Side-chain replacements in a nanobody against very short patch repair endonuclease

The binder covers a surface of bacterial very short patch repair endonuclease formed by helices, strands and a loop, where charged side chains lie among aliphatic and aromatic ones. All structures and outcomes described here are computed, and none has been measured.

Target sequence: MSRIRSHGNKETEMRLIALFRNAGISGWRRHQALIGKPDFTFRLAHIVVFVDGCFWHACPRCFKPPKTNRTYWRAKIARNIQRDRKVTQALRKAGWRVVRIWSHQLAKPAAVVARLRKAMQS

Starting nanobody sequence: QVQLVESGGGLVQTGGSLRLSCAASGRNSSIKTYGWFRQAPGKEREFVSSISWSFGETFYANSVKGRFTISRDNAKNTVYLQMNSLKAEDTAVYYCAAGDEDIRYPGFPEAYEYWGQGTQVTVSS

This is the structural model for those sequences.
């Protein structure tokens, strides 16, 4: 079980940067001072990207609940869910599109690229 | 504003089958994930199954794997829960829930914005 911060870790952020470069996706900047401190920002397309670790954001594919302290970790994950929803709502109200990518989804880069290109076209 | 209406509940014998339906109406074009939850008397609401629109993934609680199947009909904006090999412990009110494309926590009720009123499923011997 990997240790994950409130936004994506350095390894998963680097994997996404490589994905951007390999697919010819440009116009992004890292860690801009916006609501929720998104991992990547496309200012012209008005898109923000969060790369979420699979444990503390309870990825349905990868999350394996610990056998102990169920009340504690479930409460922490519930708080993360509520925060993520509030941040997403605030960013959308400010005119941003929000794309959230689980770290495990980086294993299928073509699907991630397709999702990002679709968001940019609208 | 999305409205969810469950149907198909009822009384069934142990070992029997039921198919639940959840029809979405209103501004449902933003719905990207459907989930089924259930609540037995005196117990907490628990996750049953979900289906993600964006990636086509399905998820099941361990207690229902191999017995329940979630599916959808995009043209009808309807999700189904096929429940086979029913047990007394499956007795509960079943709720349909829905959220946008970014529902990331199918097992957590806090992630769903819209909820149906529920349909009773009773499994008797």
């Amino acid at each position: 079980m990997s240790r994950i911060r409130s936004h994506g870790n350095k390894e998963t952020e680097m994997r996404l940067i490589a994905l951007f470069r390999n697919a010819g996706i440009s116009g992004w900047r890292r860690h801009q001072a916006l609501i929720g401190k998104p991992d990547f920002t496309f200012r012209l397309a008005h898109i923000v990207v969060f790369v979420d670790g699979c444990f503390w954001h309870a990825c349905p594919r990868c999350f394996k609940p610990p056998k102990t302290n169920r009340t504690y970790w479930r409460a922490k994950i519930a708080r993360n869910i509520q925060r993520d929803r509030k941040v997403t709502q605030a960013l959308r109200k400010a005119g941003w599109r929000v794309v959230r990518i689980w770290s495990h989804q980086l294993a299928k880069p073509a699907a991630v690229v397709a999702r990002l290109r679709k968001a940019m076209q609208s | 504003q999305v409205q969810l209406v469950e149907s198909g509940g009822g009384l069934v014998q142990t070992g029997g089958s039921l198919r639940l339906s959840c029809a979405a109406s209103g501004r449902n074009s933003s719905i990207k994930t459907y989930g089924w939850f259930r609540q037995a008397p005196g117990k907490e609401r628990e996750f049953v199954s979900s289906i993600s629109w964006s990636f086509g993934e399905t998820f099941y609680a361990n207690s229902v794997k191999g017995r329940f199947t979630i599916s959808r009909d995009n043209a009808k904006n309807t999700v189904y829960l096929q429940m086979n090999s029913l047990k007394a412990e499956d007795t509960a009110v079943y709720y349909c829930a829905a959220g946008d494309e970014d529902i990331r926590y199918p097992g957590f009720p806090e992630a769903y914005e819209y909820w149906g009123q529920g349909t009773q499923v009773t499994v008797s011997s």

Residues are numbered sequentially along each chain, without an antibody numbering scheme. Every replacement is in the binder, and each mutant is made from and compared with the incumbent, the best design so far. The starting nanobody has no reliably predicted binding mode.

1. With S30H in CDR1 and E110L in CDR3, the modelled interface improves greatly. A defined complex emerges, in which H30 rests against target R92. L110 lies on target A78 and I81, and its backbone hydrogen-bonds to target R85. Leucine plausibly suits this nonpolar helical patch better than glutamate, although the replacements are not tested separately. This mutant becomes the incumbent.

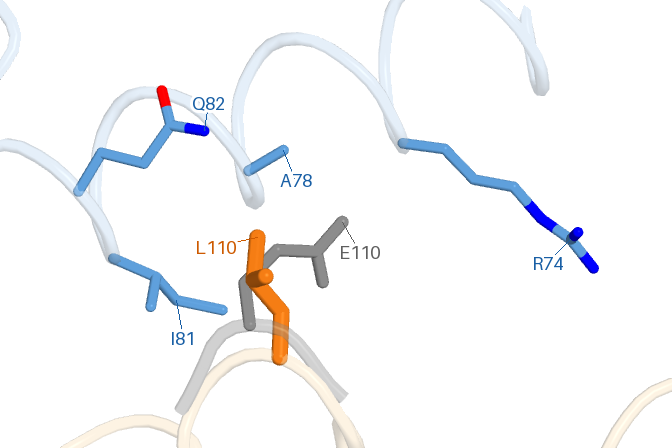
E110L near target A78, I81 and Q82, with the old side chain gray, the new one orange and target residues blue. Here and below, any dashes link polar atoms that lie close in one sampled model; the description keeps to bonds found in a majority of the models.

2. F55W in CDR2, combined with R104I in CDR3, ranks far lower. Binder R104 forms salt bridges with target D52 and D84; isoleucine stays against target R100 and W102 but cannot pair with these acids. W55 retains much of the phenylalanine's packing, exchanging target A111 for target I101. Lost charge pairing is a likely cost, but the tryptophan may contribute, and contacts also shift elsewhere.

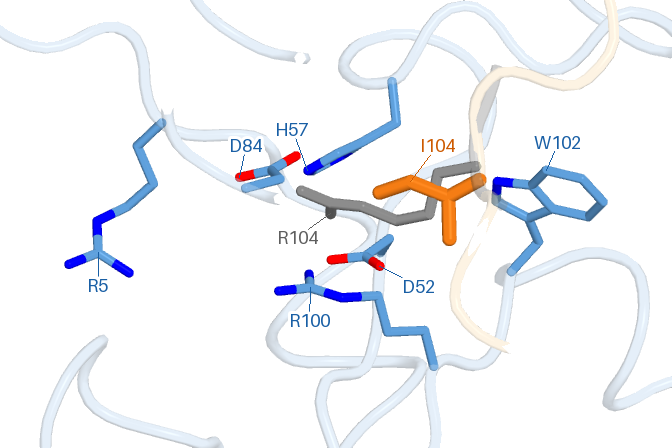
R104I among target D52, H57, D84, R100 and W102.

3. The CDR3 pair L110F and A111H is strongly disfavored by the calculation. In the incumbent, the leucine and alanine both contact target I81 and make backbone hydrogen bonds to target R85. The mutant cannot be placed with confidence, perhaps because the larger rings crowd this helix.

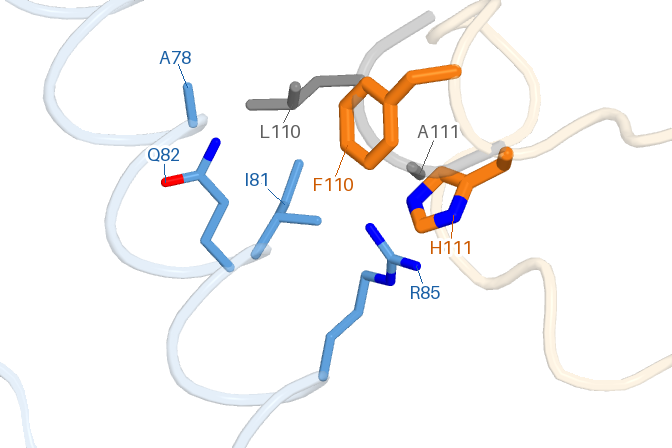
L110F and A111H beside target A78, I81, Q82 and R85.

4. Y105F, in CDR3, is computed to be unfavorable. The ring still lies against target A58, I77, N80 and I81 and now also reaches target H57, but without a hydroxyl it loses the hydrogen bond to N80. That bond appears useful in this background.

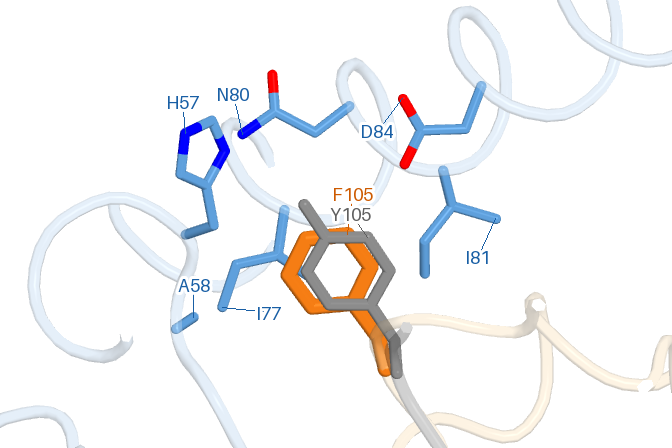
Y105F with target H57, A58, I77, N80, I81 and D84.

5. Predicted affinity falls sharply with D100G in CDR3. The aspartate forms a salt bridge with target R92, whereas glycine makes no lasting contact. As this replacement is made alone, it shows that the aspartate matters to the model, probably through its charge, though glycine may also loosen the loop.

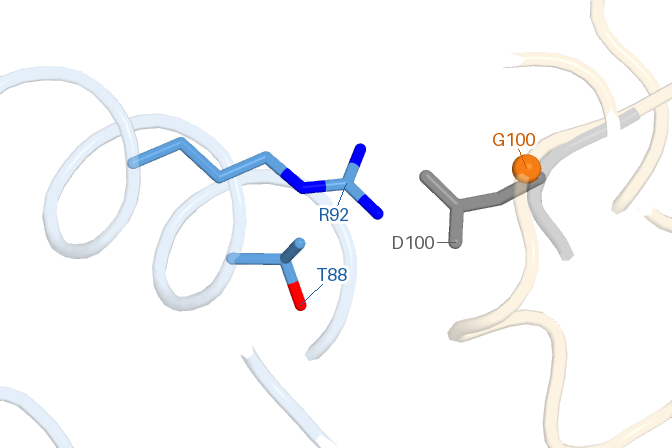
D100G near target T88 and R92.

6. When R104Y and Y112E are introduced together in CDR3, the modelled interface deteriorates severely, and no dependable binding mode remains. Tyrosine cannot reproduce the salt bridges from binder R104 to target D52 and D84. Binder Y112 only grazes target R85, which makes the arginine the likelier loss, but an effect of E112 on the loop cannot be excluded.

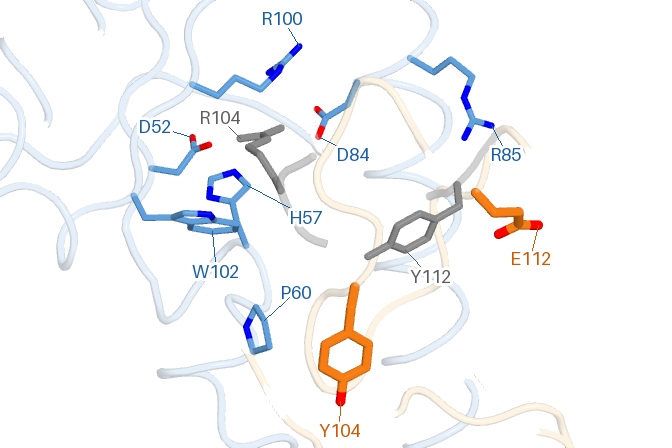
R104Y and Y112E, laid onto the earlier design's pose, with target D52, H57, D84, R85, R100 and W102.

7. The mutant carrying D102N and F108Y, both in CDR3, ranks higher. Binder D102 simply lies against target R100. Asparagine hydrogen-bonds to the backbone of target V98 and R100, packs against those residues and also bonds to target R115. Unlike a carboxylate, its amide can donate as well as accept hydrogen bonds, which suits an exposed strand backbone. Y108 keeps target I77 and trades target W73 and I81 for F63. Both replacements are carried forward, with their separate shares unresolved by this comparison.

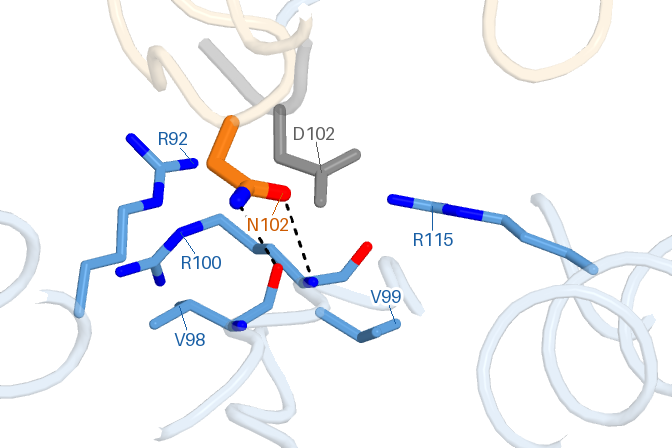
D102N beside target V98, V99, R100 and R115.

8. G107R in CDR3 is favored by the calculation. Glycine has no persistent contact, while arginine hydrogen-bonds to the backbone of target P60. Nearby, binder R104 gains a backbone hydrogen bond to target W102, and binder Y105 gains packing on W102 and a bond to the backbone of target H57. Binder N102 gives up its bond to target R115 and the one from its own backbone to target R100. The benefit may therefore reflect resettling of the loop as well as the new contact. R107 joins the incumbent.

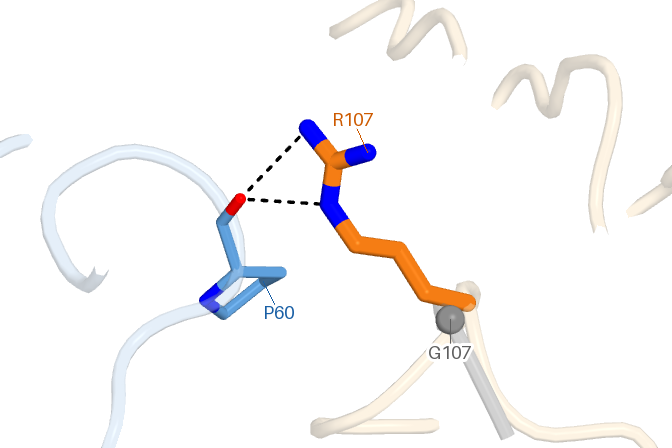
G107R next to target P60.

9. Y105F, repeated on the current incumbent, leaves the ranking essentially unchanged. The ring keeps its packing but loses the hydrogen bonds to target N80 and the backbone of target H57. Meanwhile, binder R104 bonds to N80 and binder N102 regains target R115. These gains may offset the loss, suggesting that the hydroxyl's value depends on the surrounding loop. Tyrosine is retained.

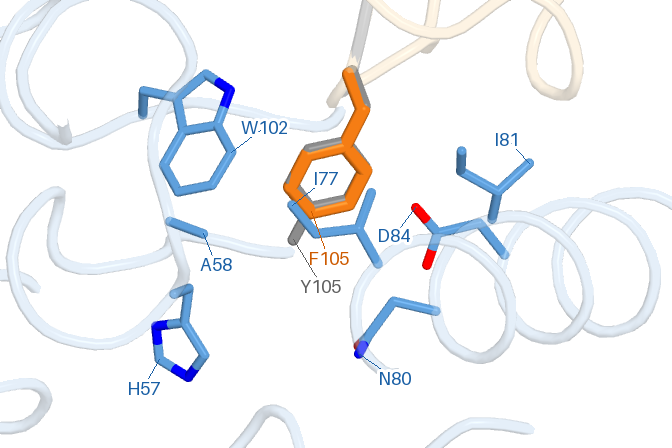
Y105F with target H57, A58, I77, N80, I81, D84 and W102.

10. D100Y with R104E, both in CDR3, is computed to be highly unfavorable. The model no longer settles on a complex. Tyrosine removes the charge paired with target R92, and glutamate would place a negative charge by target D52 and D84, where arginine forms salt bridges. Either change could be responsible.

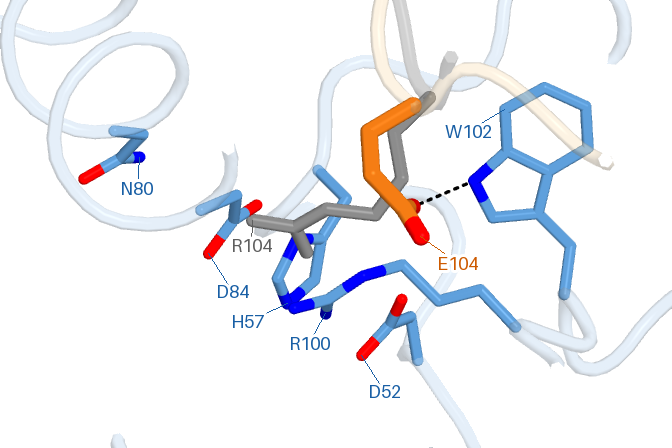
R104E among target D52, H57, N80, D84, R100 and W102.

11. For the CDR3 replacements E101L and A111Q, predicted affinity drops steeply, and the binder's placement becomes uncertain. Binder E101 forms salt bridges with target R92 and R115, which leucine cannot make. Glutamine adds a longer, polar side chain where the binder's alanine sits against target I81. Both changes look poorly matched, but their effects cannot be separated.

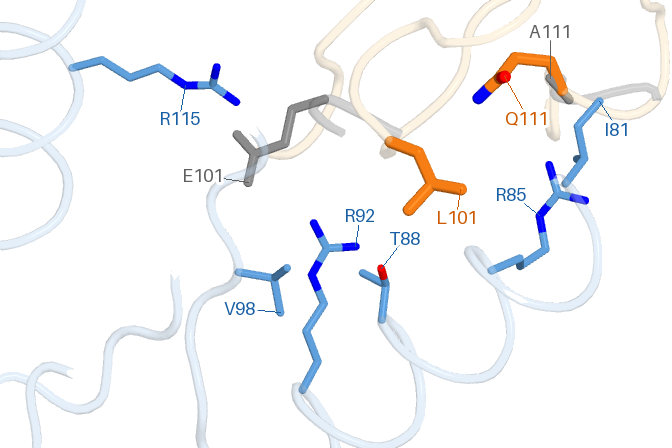
E101L and A111Q with target I81, R85, T88, R92, V98 and R115.

12. Combining F55V in CDR2 with E101L in CDR3 makes the modelled interface much worse. The phenylalanine covers target Q105, A111, V112 and R115, a patch that valine seems too short to reach. L101 only brushes target R115, and the glutamate's salt bridges are gone. Hydrogen bonds from binder H30 to target R92 and from binder S54 to target R115 also disappear, so the damage extends beyond the replaced residues.

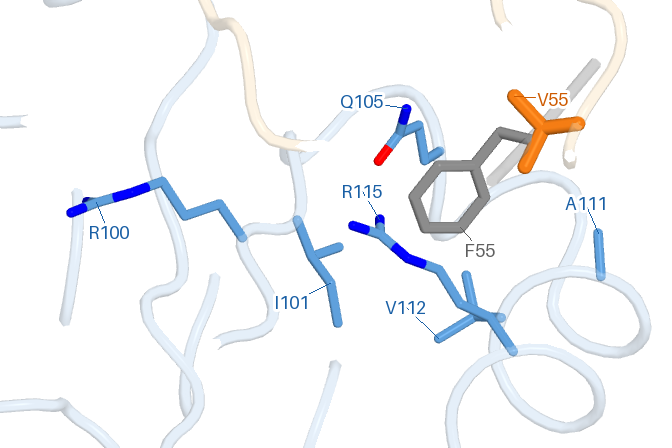
F55V facing target I101, Q105, A111, V112 and R115.

13. H30E in CDR1 and F55H in CDR2 together rank well below the incumbent. H30 packs against and hydrogen-bonds to target R92, but glutamate scarcely meets it despite the complementary charge. H55 makes only marginal contact with target Q105 and R115, perhaps because it is smaller and more polar than phenylalanine. Binder E101 loses its salt bridge to target R92, and binder K32 comes near the like-charged target K118. Neither replacement can be singled out.

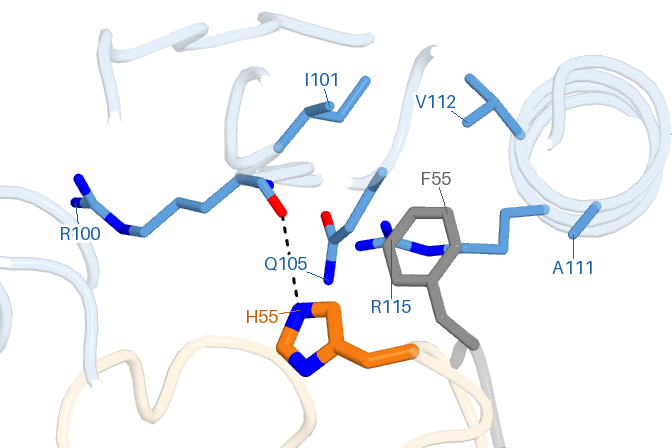
F55H facing target I101, Q105, A111, V112 and R115.

14. S54N, in CDR2, is about neutral in the calculation. Serine and asparagine each hydrogen-bond to target R115, so either small polar side chain appears adequate. The incumbent keeps serine.

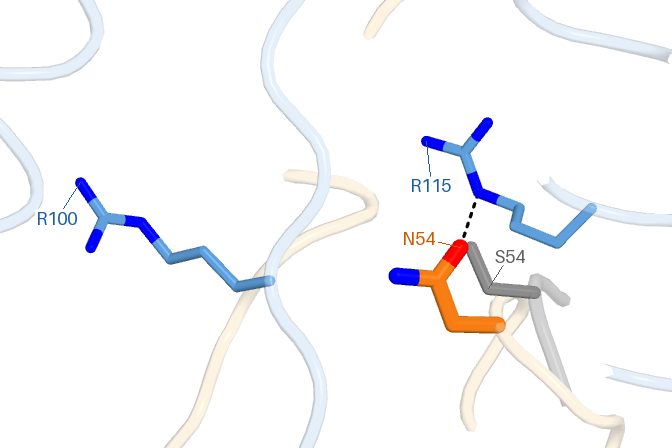
S54N near target R100 and R115.

15. The calculation heavily disfavors D100W with N102Y in CDR3. Tryptophan makes only glancing contact with target T88, in place of the salt bridge to target R92. Y102 still lies on target V98 and R100 but lacks the asparagine's hydrogen bonds to their backbone. Binder E101 also loses its pairing with target R92. Aromatic bulk seems a poor substitute for these polar contacts, although the replacements are judged only as a pair.

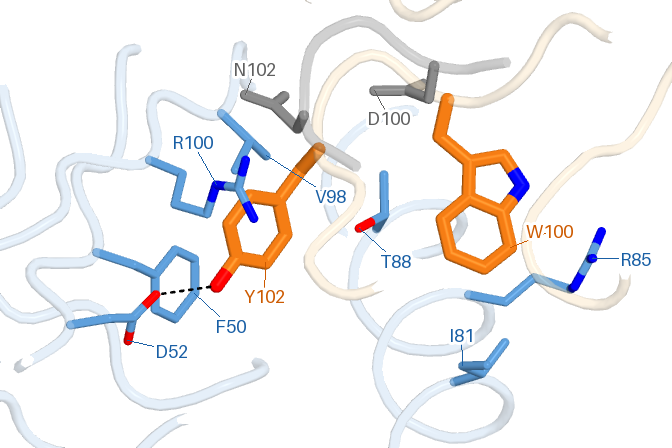
N102Y and D100W with target T88, V98 and R100.

16. N102D, which restores the starting CDR3 residue, ranks lower. Aspartate gains a salt bridge with target R115 but loses the hydrogen bonds to the backbone of target V98 and R100, along with the packing on V98. Binder H30 also loses its hydrogen bond to target R92. This isolated reversal supports asparagine and suggests that bonding to the strand is worth more here than an added charge pair.

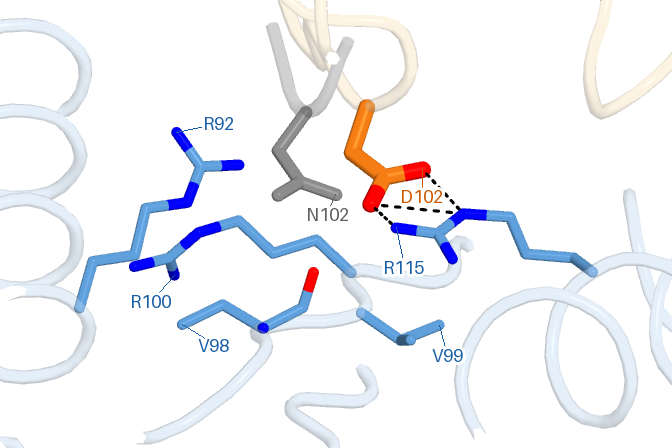
N102D beside target V98, V99, R100 and R115.

The best design overall is mutant 8, which carries S30H, D102N, G107R, F108Y and E110L. It ranks far above the starting nanobody and has a confidently predicted interface.

Final sequence: QVQLVESGGGLVQTGGSLRLSCAASGRNSHIKTYGWFRQAPGKEREFVSSISWSFGETFYANSVKGRFTISRDNAKNTVYLQMNSLKAEDTAVYYCAAGDENIRYPRYPLAYEYWGQGTQVTVSS

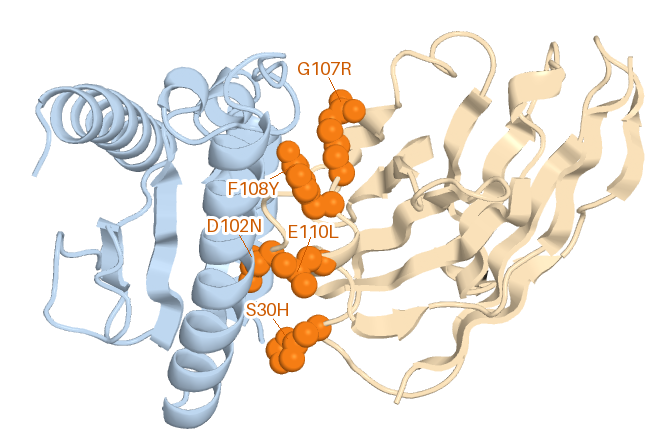
The final complex, with the target pale blue, the binder pale orange and side chains that differ from the start shown as orange spheres.

The predictions favor a binder whose CDR3 matches the target's charges locally: acids at binder positions 100 and 101 for target R92, with 101 also reaching target R115, and arginine at 104 for target D52 and D84. Single replacements support aspartate at 100, asparagine at 102 for the strand backbone, and arginine at 107 for the backbone of target P60. The case for E101 and R104 rests on contacts and paired replacements.

Around this polar center, the favored design covers the target's I77 to I81 stretch with binder Y105, Y108, L110 and A111, sets F55 against target V112 and its neighbors, and places H30 on target R92. Binder E57 and F59 also contact target R61, but are never varied. Position 54 accepts serine or asparagine, while tyrosine is the safer ring at 105, its hydroxyl being dispensable in only the later background.

The predictions argue against removing the charges at binder positions 100, 101 and 104, or adding one at 102 merely because a target arginine is near. With less certainty, since these changes come only in pairs, they also disfavor enlarging the residues at 110 and 111 or exchanging F55 for valine, histidine or tryptophan.